Changes to a minibinder against a flavodoxin-like protein

The target is a flavodoxin-like domain-containing protein from Gammaproteobacteria.

Target sequence: MAKLNLVVGSMLGASEYVADHIAGLLEQAGHQTEIHNPASLARVLAEPEAIVLVVTSTHGAGDVPDNLQPFAKDLAEQRPDLDGWKYGVIALGDSSYDTFCQGGKTLDRLLAECGASRIGDRLDIDVTRHEIPEDAAEIWIRDWLALIA

Starting binder sequence: GLEDFTEEELEVYEEIEELEDEAIEVSGDEEALRRVLRRIKELLKKLSRKNVIKVLKMFRELMKRNGVENYEQGA

Modelled complex:
Amino acid sequence: MAKLNLVVGSMLGASEYVADHIAGLLEQAGHQTEIHNPASLARVLAEPEAIVLVVTSTHGAGDVPDNLQPFAKDLAEQRPDLDGWKYGVIALGDSSYDTFCQGGKTLDRLLAECGASRIGDRLDIDVTRHEIPEDAAEIWIRDWLALIA
Amino acid sequence: GLEDFTEEELEVYEEIEELEDEAIEVSGDEEALRRVLRRIKELLKKLSRKNVIKVLKMFRELMKRNGVENYEQGA
């Protein structure tokens, strides 16, 4: 059984609904969860044994949303040594944009650059194909749970 | 799609529409746009999840129709 720190980014709240849903499924599987909104790098770093699960949309021309921006900025500036850390990424986006899921891609890149290892593949949810993004996240989490057992 | 909204939700949606118009108007000012989007987010919390999904779909369509490309993907 693991602890997961869910770090959430959205301007209009869609990622928060996804994170709440996923947290429920992870807890039903016997894991502990904590939702960080807004996320603090210092608080996440205090728990090196927890898995980090990024749940974020993309703002503007490819930016990380406001409530996750301080976490991403601190990660990029401080570049902590995350060797031995594990993470996952759920990205929400709109495939009609060239910057599709760029917020999640940025967090994925930053965590890997700091030495963390991604568990499984990043999920890129296209809201033009999934009106209820929680449904796509639920399918992904069922497979992802087997990777964190 | 507003047939399932309660009277209270319709009043909330009217406020959201005014803010969507403001978002279009201020879209060239990133700080002003962020403030409007945060206000919309708080109003969306007053709607059922099913009605939030409908409003966000209409919002995406409205922003695209008006050429606003710097709003949030994935909302």

All structures and outcomes described here are computed predictions, and none comes from an experiment.

The first design makes the change K41E, and predicted affinity stays about the same. Lys41, in the binder's second helix, lies against target Met11 and Leu12 and forms a salt bridge with target Glu16. Glutamate keeps the packing but sets a negative charge beside Glu16. Tolerance of this reversal suggests that the bridge contributes little. The starting sequence remains the working design.

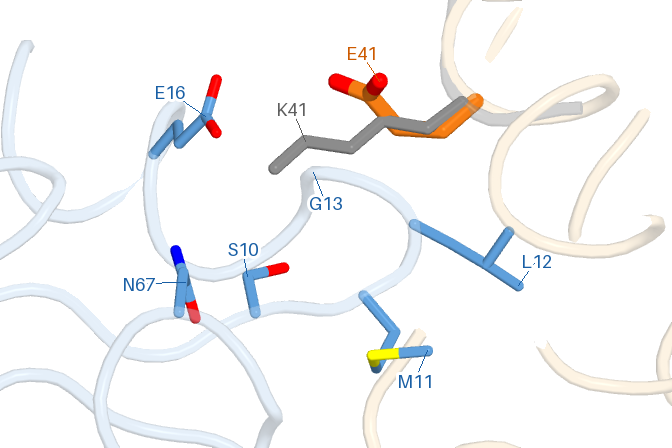
K41E near target Met11, Leu12 and Glu16, with the old side chain gray, the new one orange and target residues blue. The close-ups each come from a single predicted structure, whose polar contacts are dashed; the discussion ignores those that don't recur across predictions.

R49V, in the binder's third helix, is expected to reduce affinity. Arginine rests on target Tyr17 and pairs with target Glu134. Valine still touches the tyrosine but has no charge to offer the glutamate, so this salt bridge probably does matter. The change is dropped.

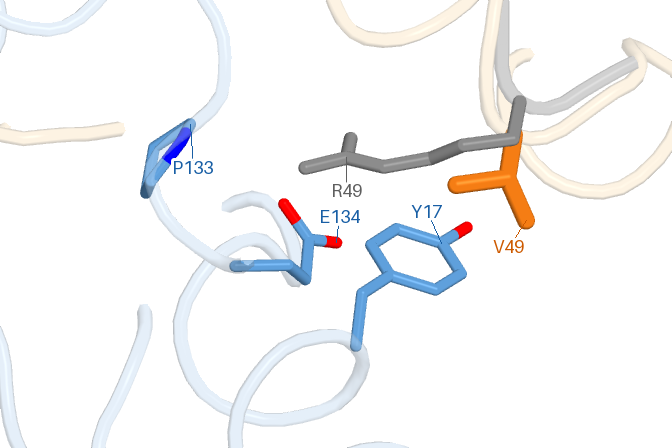
R49V with target Tyr17, Pro133 and Glu134.

Y71V, in the binder's C-terminal loop, is favored by the calculation. Tyrosine packs against target Tyr97 and hydrogen-bonds to it. Valine gives up those contacts but keeps the backbone hydrogen bond with target Gly60. Meanwhile, binder Glu72 gains a hydrogen bond to target Ser10, and binder Gln73 gains one to the Gly60 backbone. A compact nonpolar side chain may let the loop settle better. This becomes the working design.

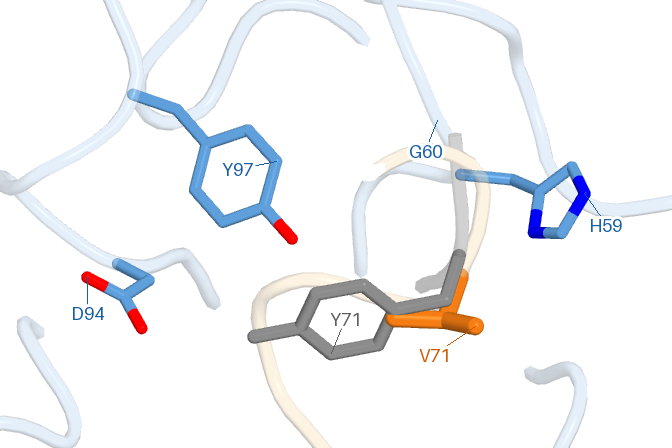
Y71V with target His59, Gly60, Asp94 and Tyr97.

With K64L, predicted affinity decreases sharply. From the third helix, binder Lys64 forms a salt bridge with target Asp94 and a hydrogen bond to target Ser96. Leucine can make neither and leans on target Tyr97 instead. Binder Arg60 picks up a bridge to Asp94, but that apparently cannot replace the lysine's charged tip, so Lys64 stays.

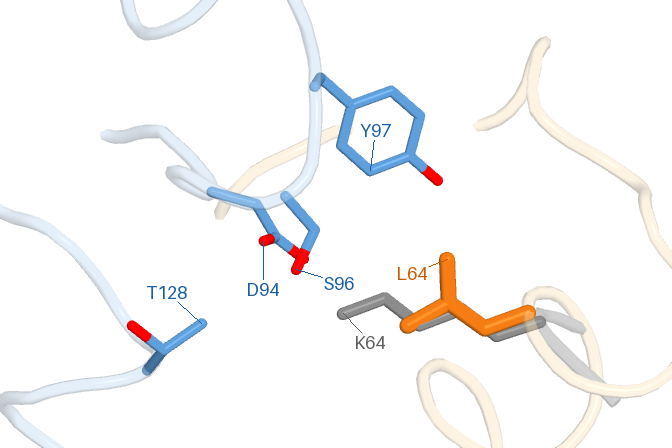
K64L with target Asp94, Ser96, Tyr97 and Thr128.

A75R, at the binder's C terminus, is strongly disfavored by the calculation. Both side chains touch target Leu12, but the hydrogen bonds from binder Glu72 to target Ser10 and from binder Gln73 to target Gly60 disappear. The long, positively charged arginine may unsettle the loop, and alanine is kept.

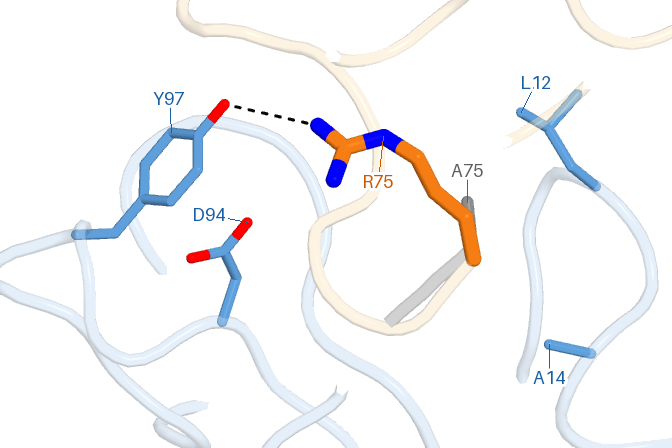
A75R with target Leu12, Ala14, Asp94 and Tyr97.

Combining L37F, K41E and R49E gives a poorer predicted binder. In the second helix, phenylalanine only grazes target Leu12, where leucine packed. The new glutamates at binder positions 41 and 49 trade salt bridges for like-charge approaches to target Glu16 and Glu134. The earlier single changes make position 49 a likely contributor, though the effects cannot be separated. None is kept.

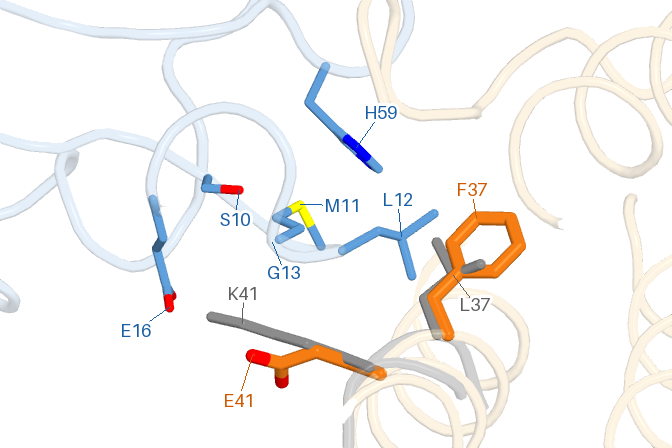
K41E and L37F with target Met11, Leu12, Glu16 and His59.

K41S leaves predicted affinity essentially unchanged. Serine loses the bridge to target Glu16, still touches target Leu12, and hydrogen-bonds to the backbone of target Met11. Again the positive charge looks dispensable, but the working design keeps lysine.

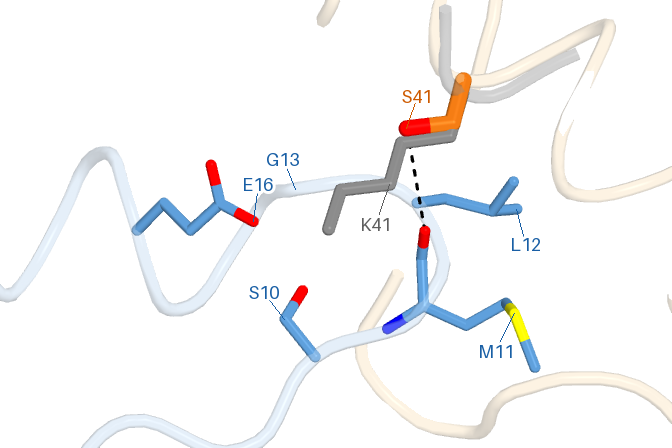
K41S with target Met11, Leu12 and Glu16.

L37E is expected to enhance affinity. Like leucine, glutamate packs against target Leu12, and its carboxylate adds a hydrogen bond to target His59. Binder Arg34 also comes to rest on that histidine. The position seems to suit a side chain with a nonpolar stem and a polar end. Glu37 joins Val71 in the working design.

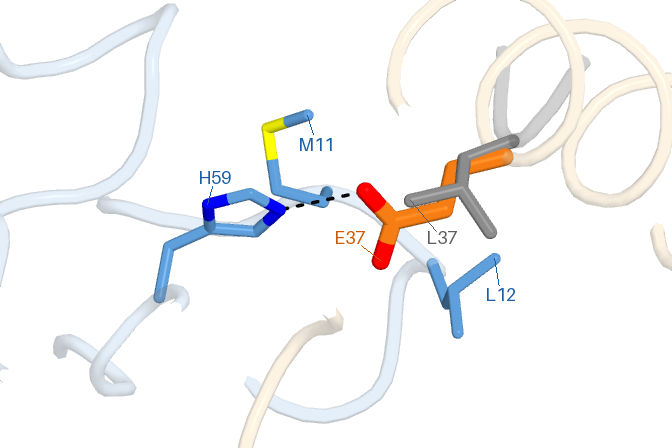
L37E with target Met11, Leu12 and His59.

A design carrying I40V, R49I and G74A is expected to be a weaker binder. Binder Val40 preserves the contact with target Leu12. In the loop, Ala74 packs against target Leu92, Gly93 and Val127, which glycine only brushed. Binder Ile49 stays on target Tyr17 but loses the bridge to target Glu134. That loss fits the R49V result, although the other changes may share responsibility. All are discarded.

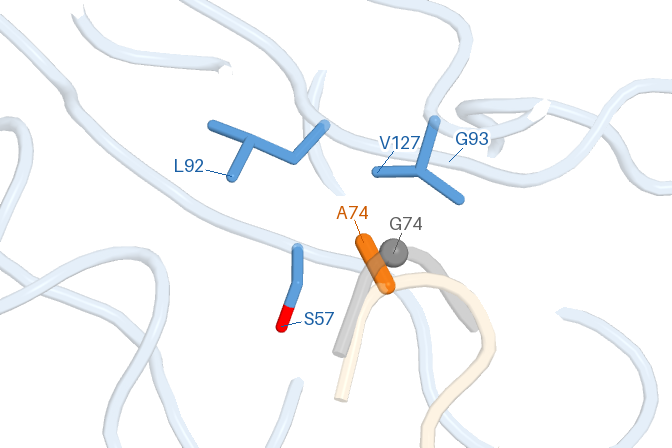
G74A with target Ser57, Leu92, Gly93 and Val127.

Together, K41L, R49A and E69L greatly decrease predicted affinity and are not kept. The bridges from binder positions 41 and 49 to target Glu16 and Glu134 both vanish. Leu69, in the binder's loop, packs on target Tyr97 and makes a backbone hydrogen bond to it, where glutamate hardly made contact. Removing Arg49 is again a plausible cause, but the size of the drop cannot be assigned to one change.

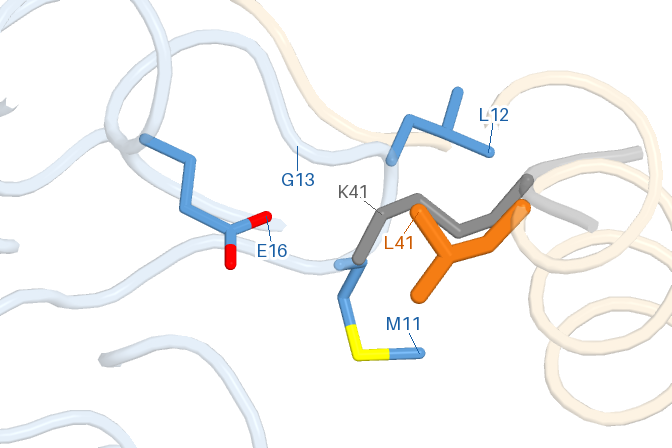
K41L with target Met11, Leu12 and Glu16.

The combination of K41D, E69I and A75F is neither favored nor disfavored by the calculation. Binder Asp41 lies against target Met11 and Leu12, close to the like charge of target Glu16, which now pairs with binder Lys45. Binder Ile69 makes a backbone hydrogen bond to target Tyr97, and Phe75 touches Leu12 as alanine did. Tolerance of phenylalanine here hints that size alone does not explain the A75R result. The working design stands.

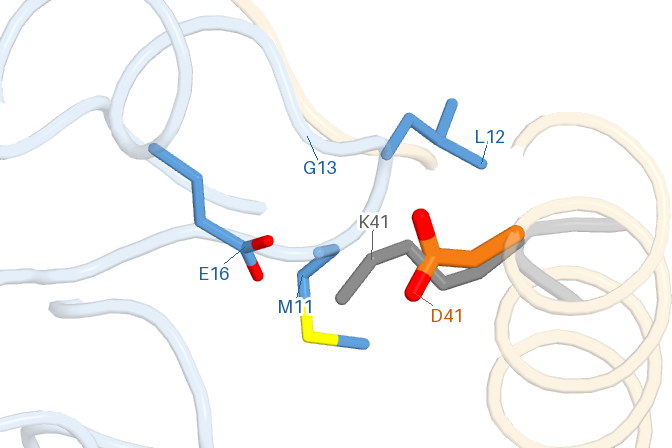
K41D with target Met11, Leu12 and Glu16.

E72D makes little difference to predicted affinity. Binder Glu72 hydrogen-bonds to target Ser57 and to the backbone of target Met11 and Leu12. Aspartate packs less widely but preserves those bonds, suggesting that the carboxylate matters more than the length of its stem. Glutamate is retained.

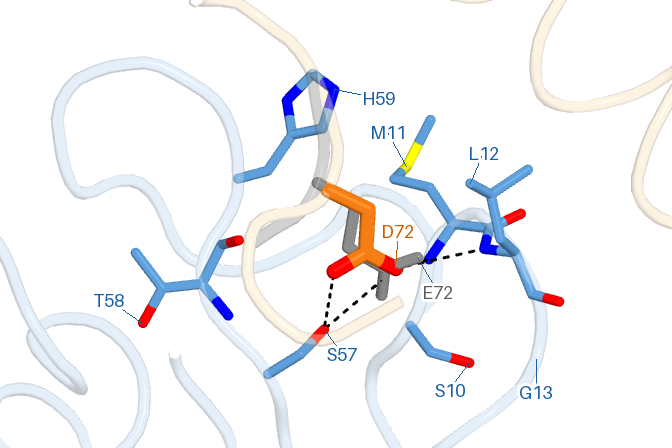
E72D with target Ser10, Met11, Leu12 and Ser57.

Predicted affinity decreases with F59I. Phe59, in the binder's third helix, packs against target Leu12, whereas isoleucine finds no lasting contact with the target. Being hydrophobic is apparently not enough, and the ring's reach may be needed. Phenylalanine stays.

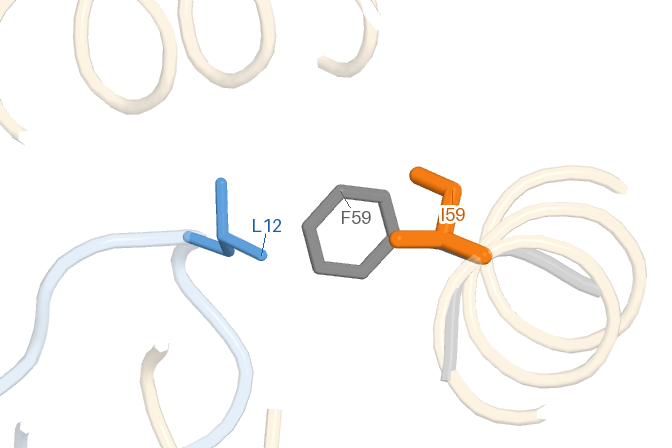
F59I with target Leu12.

K41D on its own leaves predicted affinity about level. Aspartate touches target Met11 and Leu12 and replaces the bridge to target Glu16 with a like-charge approach. This mirrors K41E, and the working design is unchanged.

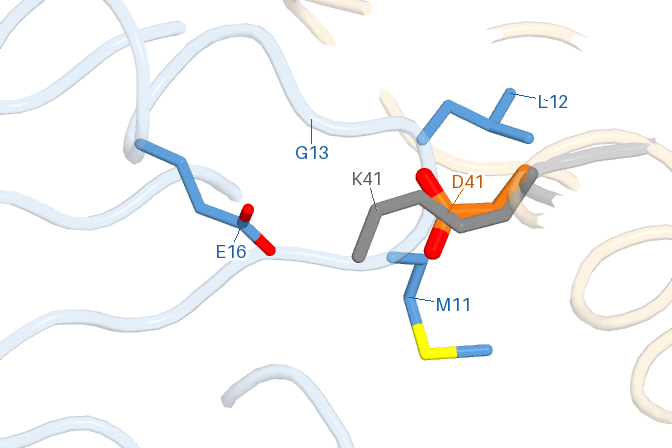
K41D with target Met11, Leu12 and Glu16.

E72I is a much poorer predicted binder and is set aside. Isoleucine packs against target Met11, Leu12, Ser57, Thr58 and His59, but cannot make the carboxylate's hydrogen bonds. Backbone NH groups and a serine hydroxyl are good partners for an anion, and covering them with hydrocarbon is probably costly. This would also explain why aspartate is tolerated.

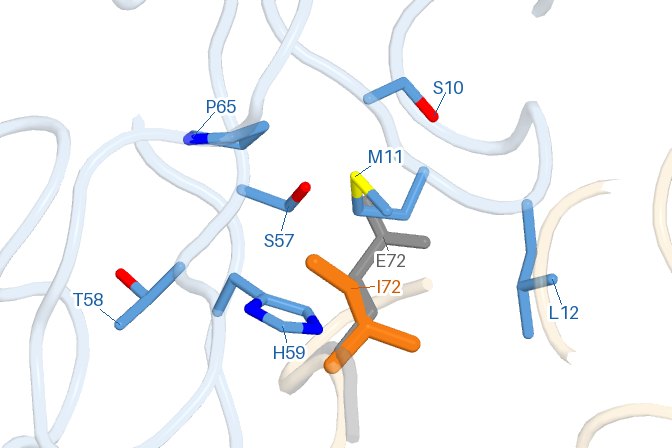
E72I with target Met11, Leu12, Ser57, Thr58 and His59.

The calculation strongly disfavors V71E. Glutamate keeps the backbone bond with target Gly60 and hydrogen-bonds to target Tyr97, as the original tyrosine did, while binder Gln73 loses its bond to Gly60. Reaching Tyr97 from here thus seems to bring no net benefit, and a negative charge may suit the site poorly. Valine remains.

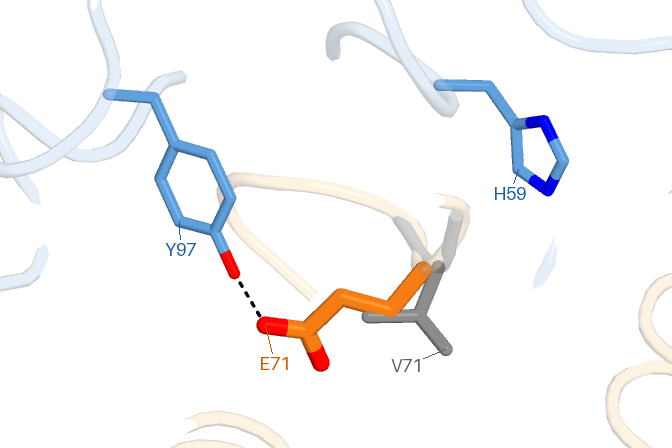
V71E with target His59 and Tyr97.

N70L, V71S and Q73T together are expected to give a far weaker binder. Binder position 70 makes little contact before or after, and Ser71 adds a hydrogen bond to target His59 involving the backbone. Binder Thr73 keeps the backbone pairing with target Thr58 but lacks glutamine's hydrogen bonds to target Gly60 and Thr99. Threonine may be too short, though no design tests it alone. None of these changes is carried forward.

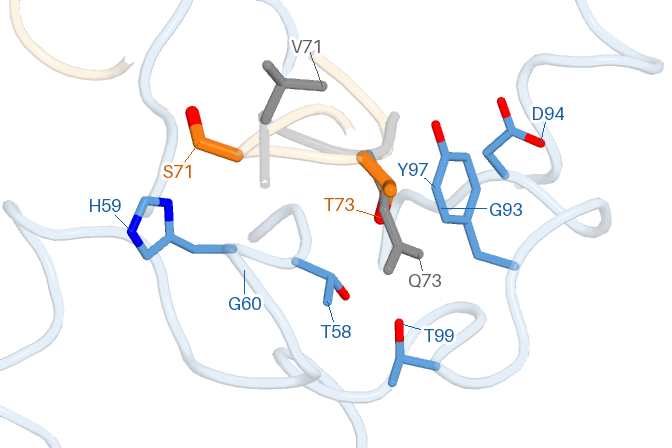
Q73T and V71S with target Thr58, His59, Gly60, Tyr97 and Thr99.

With K41D, I53A and L56H, predicted affinity increases. Binder Asp41 again sits by target Met11, Leu12 and Glu16. In the third helix, Ala53 largely gives up isoleucine's packing on target Ile132. Binder His56 keeps leucine's contact with target Leu12, hydrogen-bonds to its backbone and also touches target Ala14. Elsewhere, binder Arg34 gains a bridge to target Asp63, and binder Arg60 bonds to the backbone of target Val127. Since K41D alone is neutral, the gain probably involves the other changes, with the histidine's hydrogen bond a plausible but unproven source. All three enter the working design.

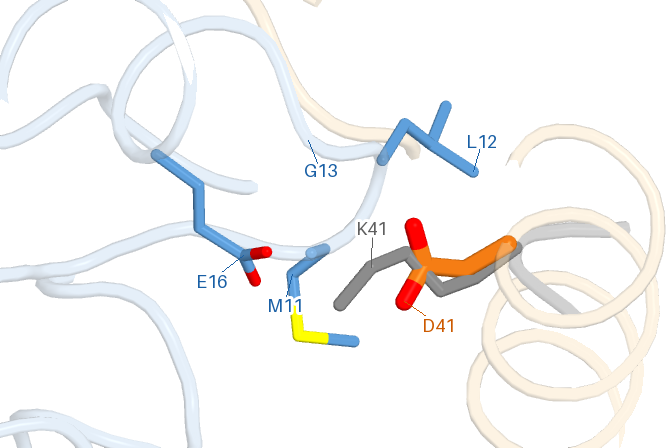
K41D with target Met11, Leu12 and Glu16.

E69K has no clear effect on predicted affinity and is not adopted. Binder Glu69 only skims target Gly60 and Tyr97, and lysine makes a backbone hydrogen bond to Tyr97. Charge at this position appears to matter little.

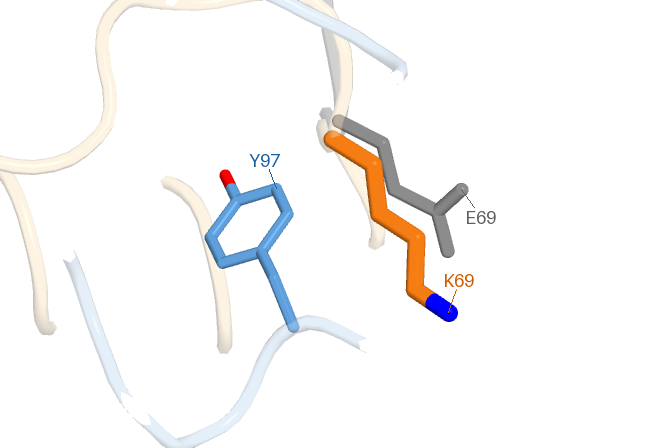
E69K with target Tyr97.

The best design overall carries L37E, K41D, I53A, L56H and Y71V. It is a much better predicted binder than the starting sequence, and its interface is modelled with confidence.

Final binder sequence: GLEDFTEEELEVYEEIEELEDEAIEVSGDEEALRRVERRIDELLKKLSRKNVAKVHKMFRELMKRNGVENVEQGA

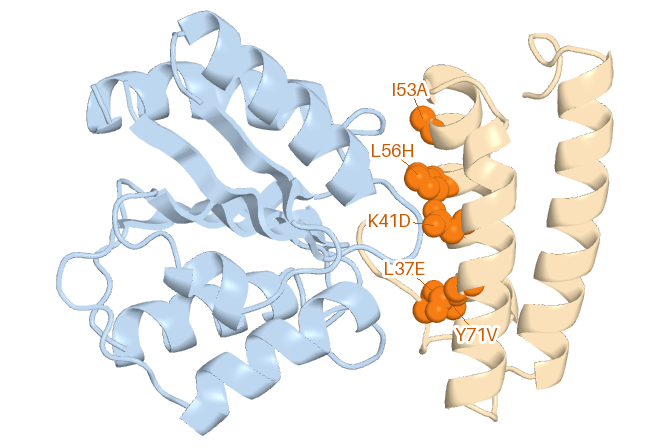
The whole final complex, with the target pale blue, the binder pale orange and side chains that differ from the start as orange spheres.

The predictions favor a binder that surrounds target Leu12 while satisfying the polar groups nearby. Binder position 59 prefers phenylalanine to isoleucine, and glutamate at 37 combines packing with a hydrogen bond to target His59. Histidine at 56 with alanine at 53 is favored as part of a combined change. In the binder's loop, the calculation favors compact, nonpolar valine at 71 and a carboxylate at 72, facing target Ser57 and the Met11 and Leu12 backbone. Glutamine at 73 also looks worth keeping, since its bond to target Gly60 is missing from many of the disfavored designs.

Positive charge is favored at binder position 64, opposite target Asp94, and at 49, opposite target Glu134, while positions 41 and 69 accept either sign. The predictions argue against nonpolar replacements at binder positions 49, 64 and 72, glutamate at 71, and arginine at 75.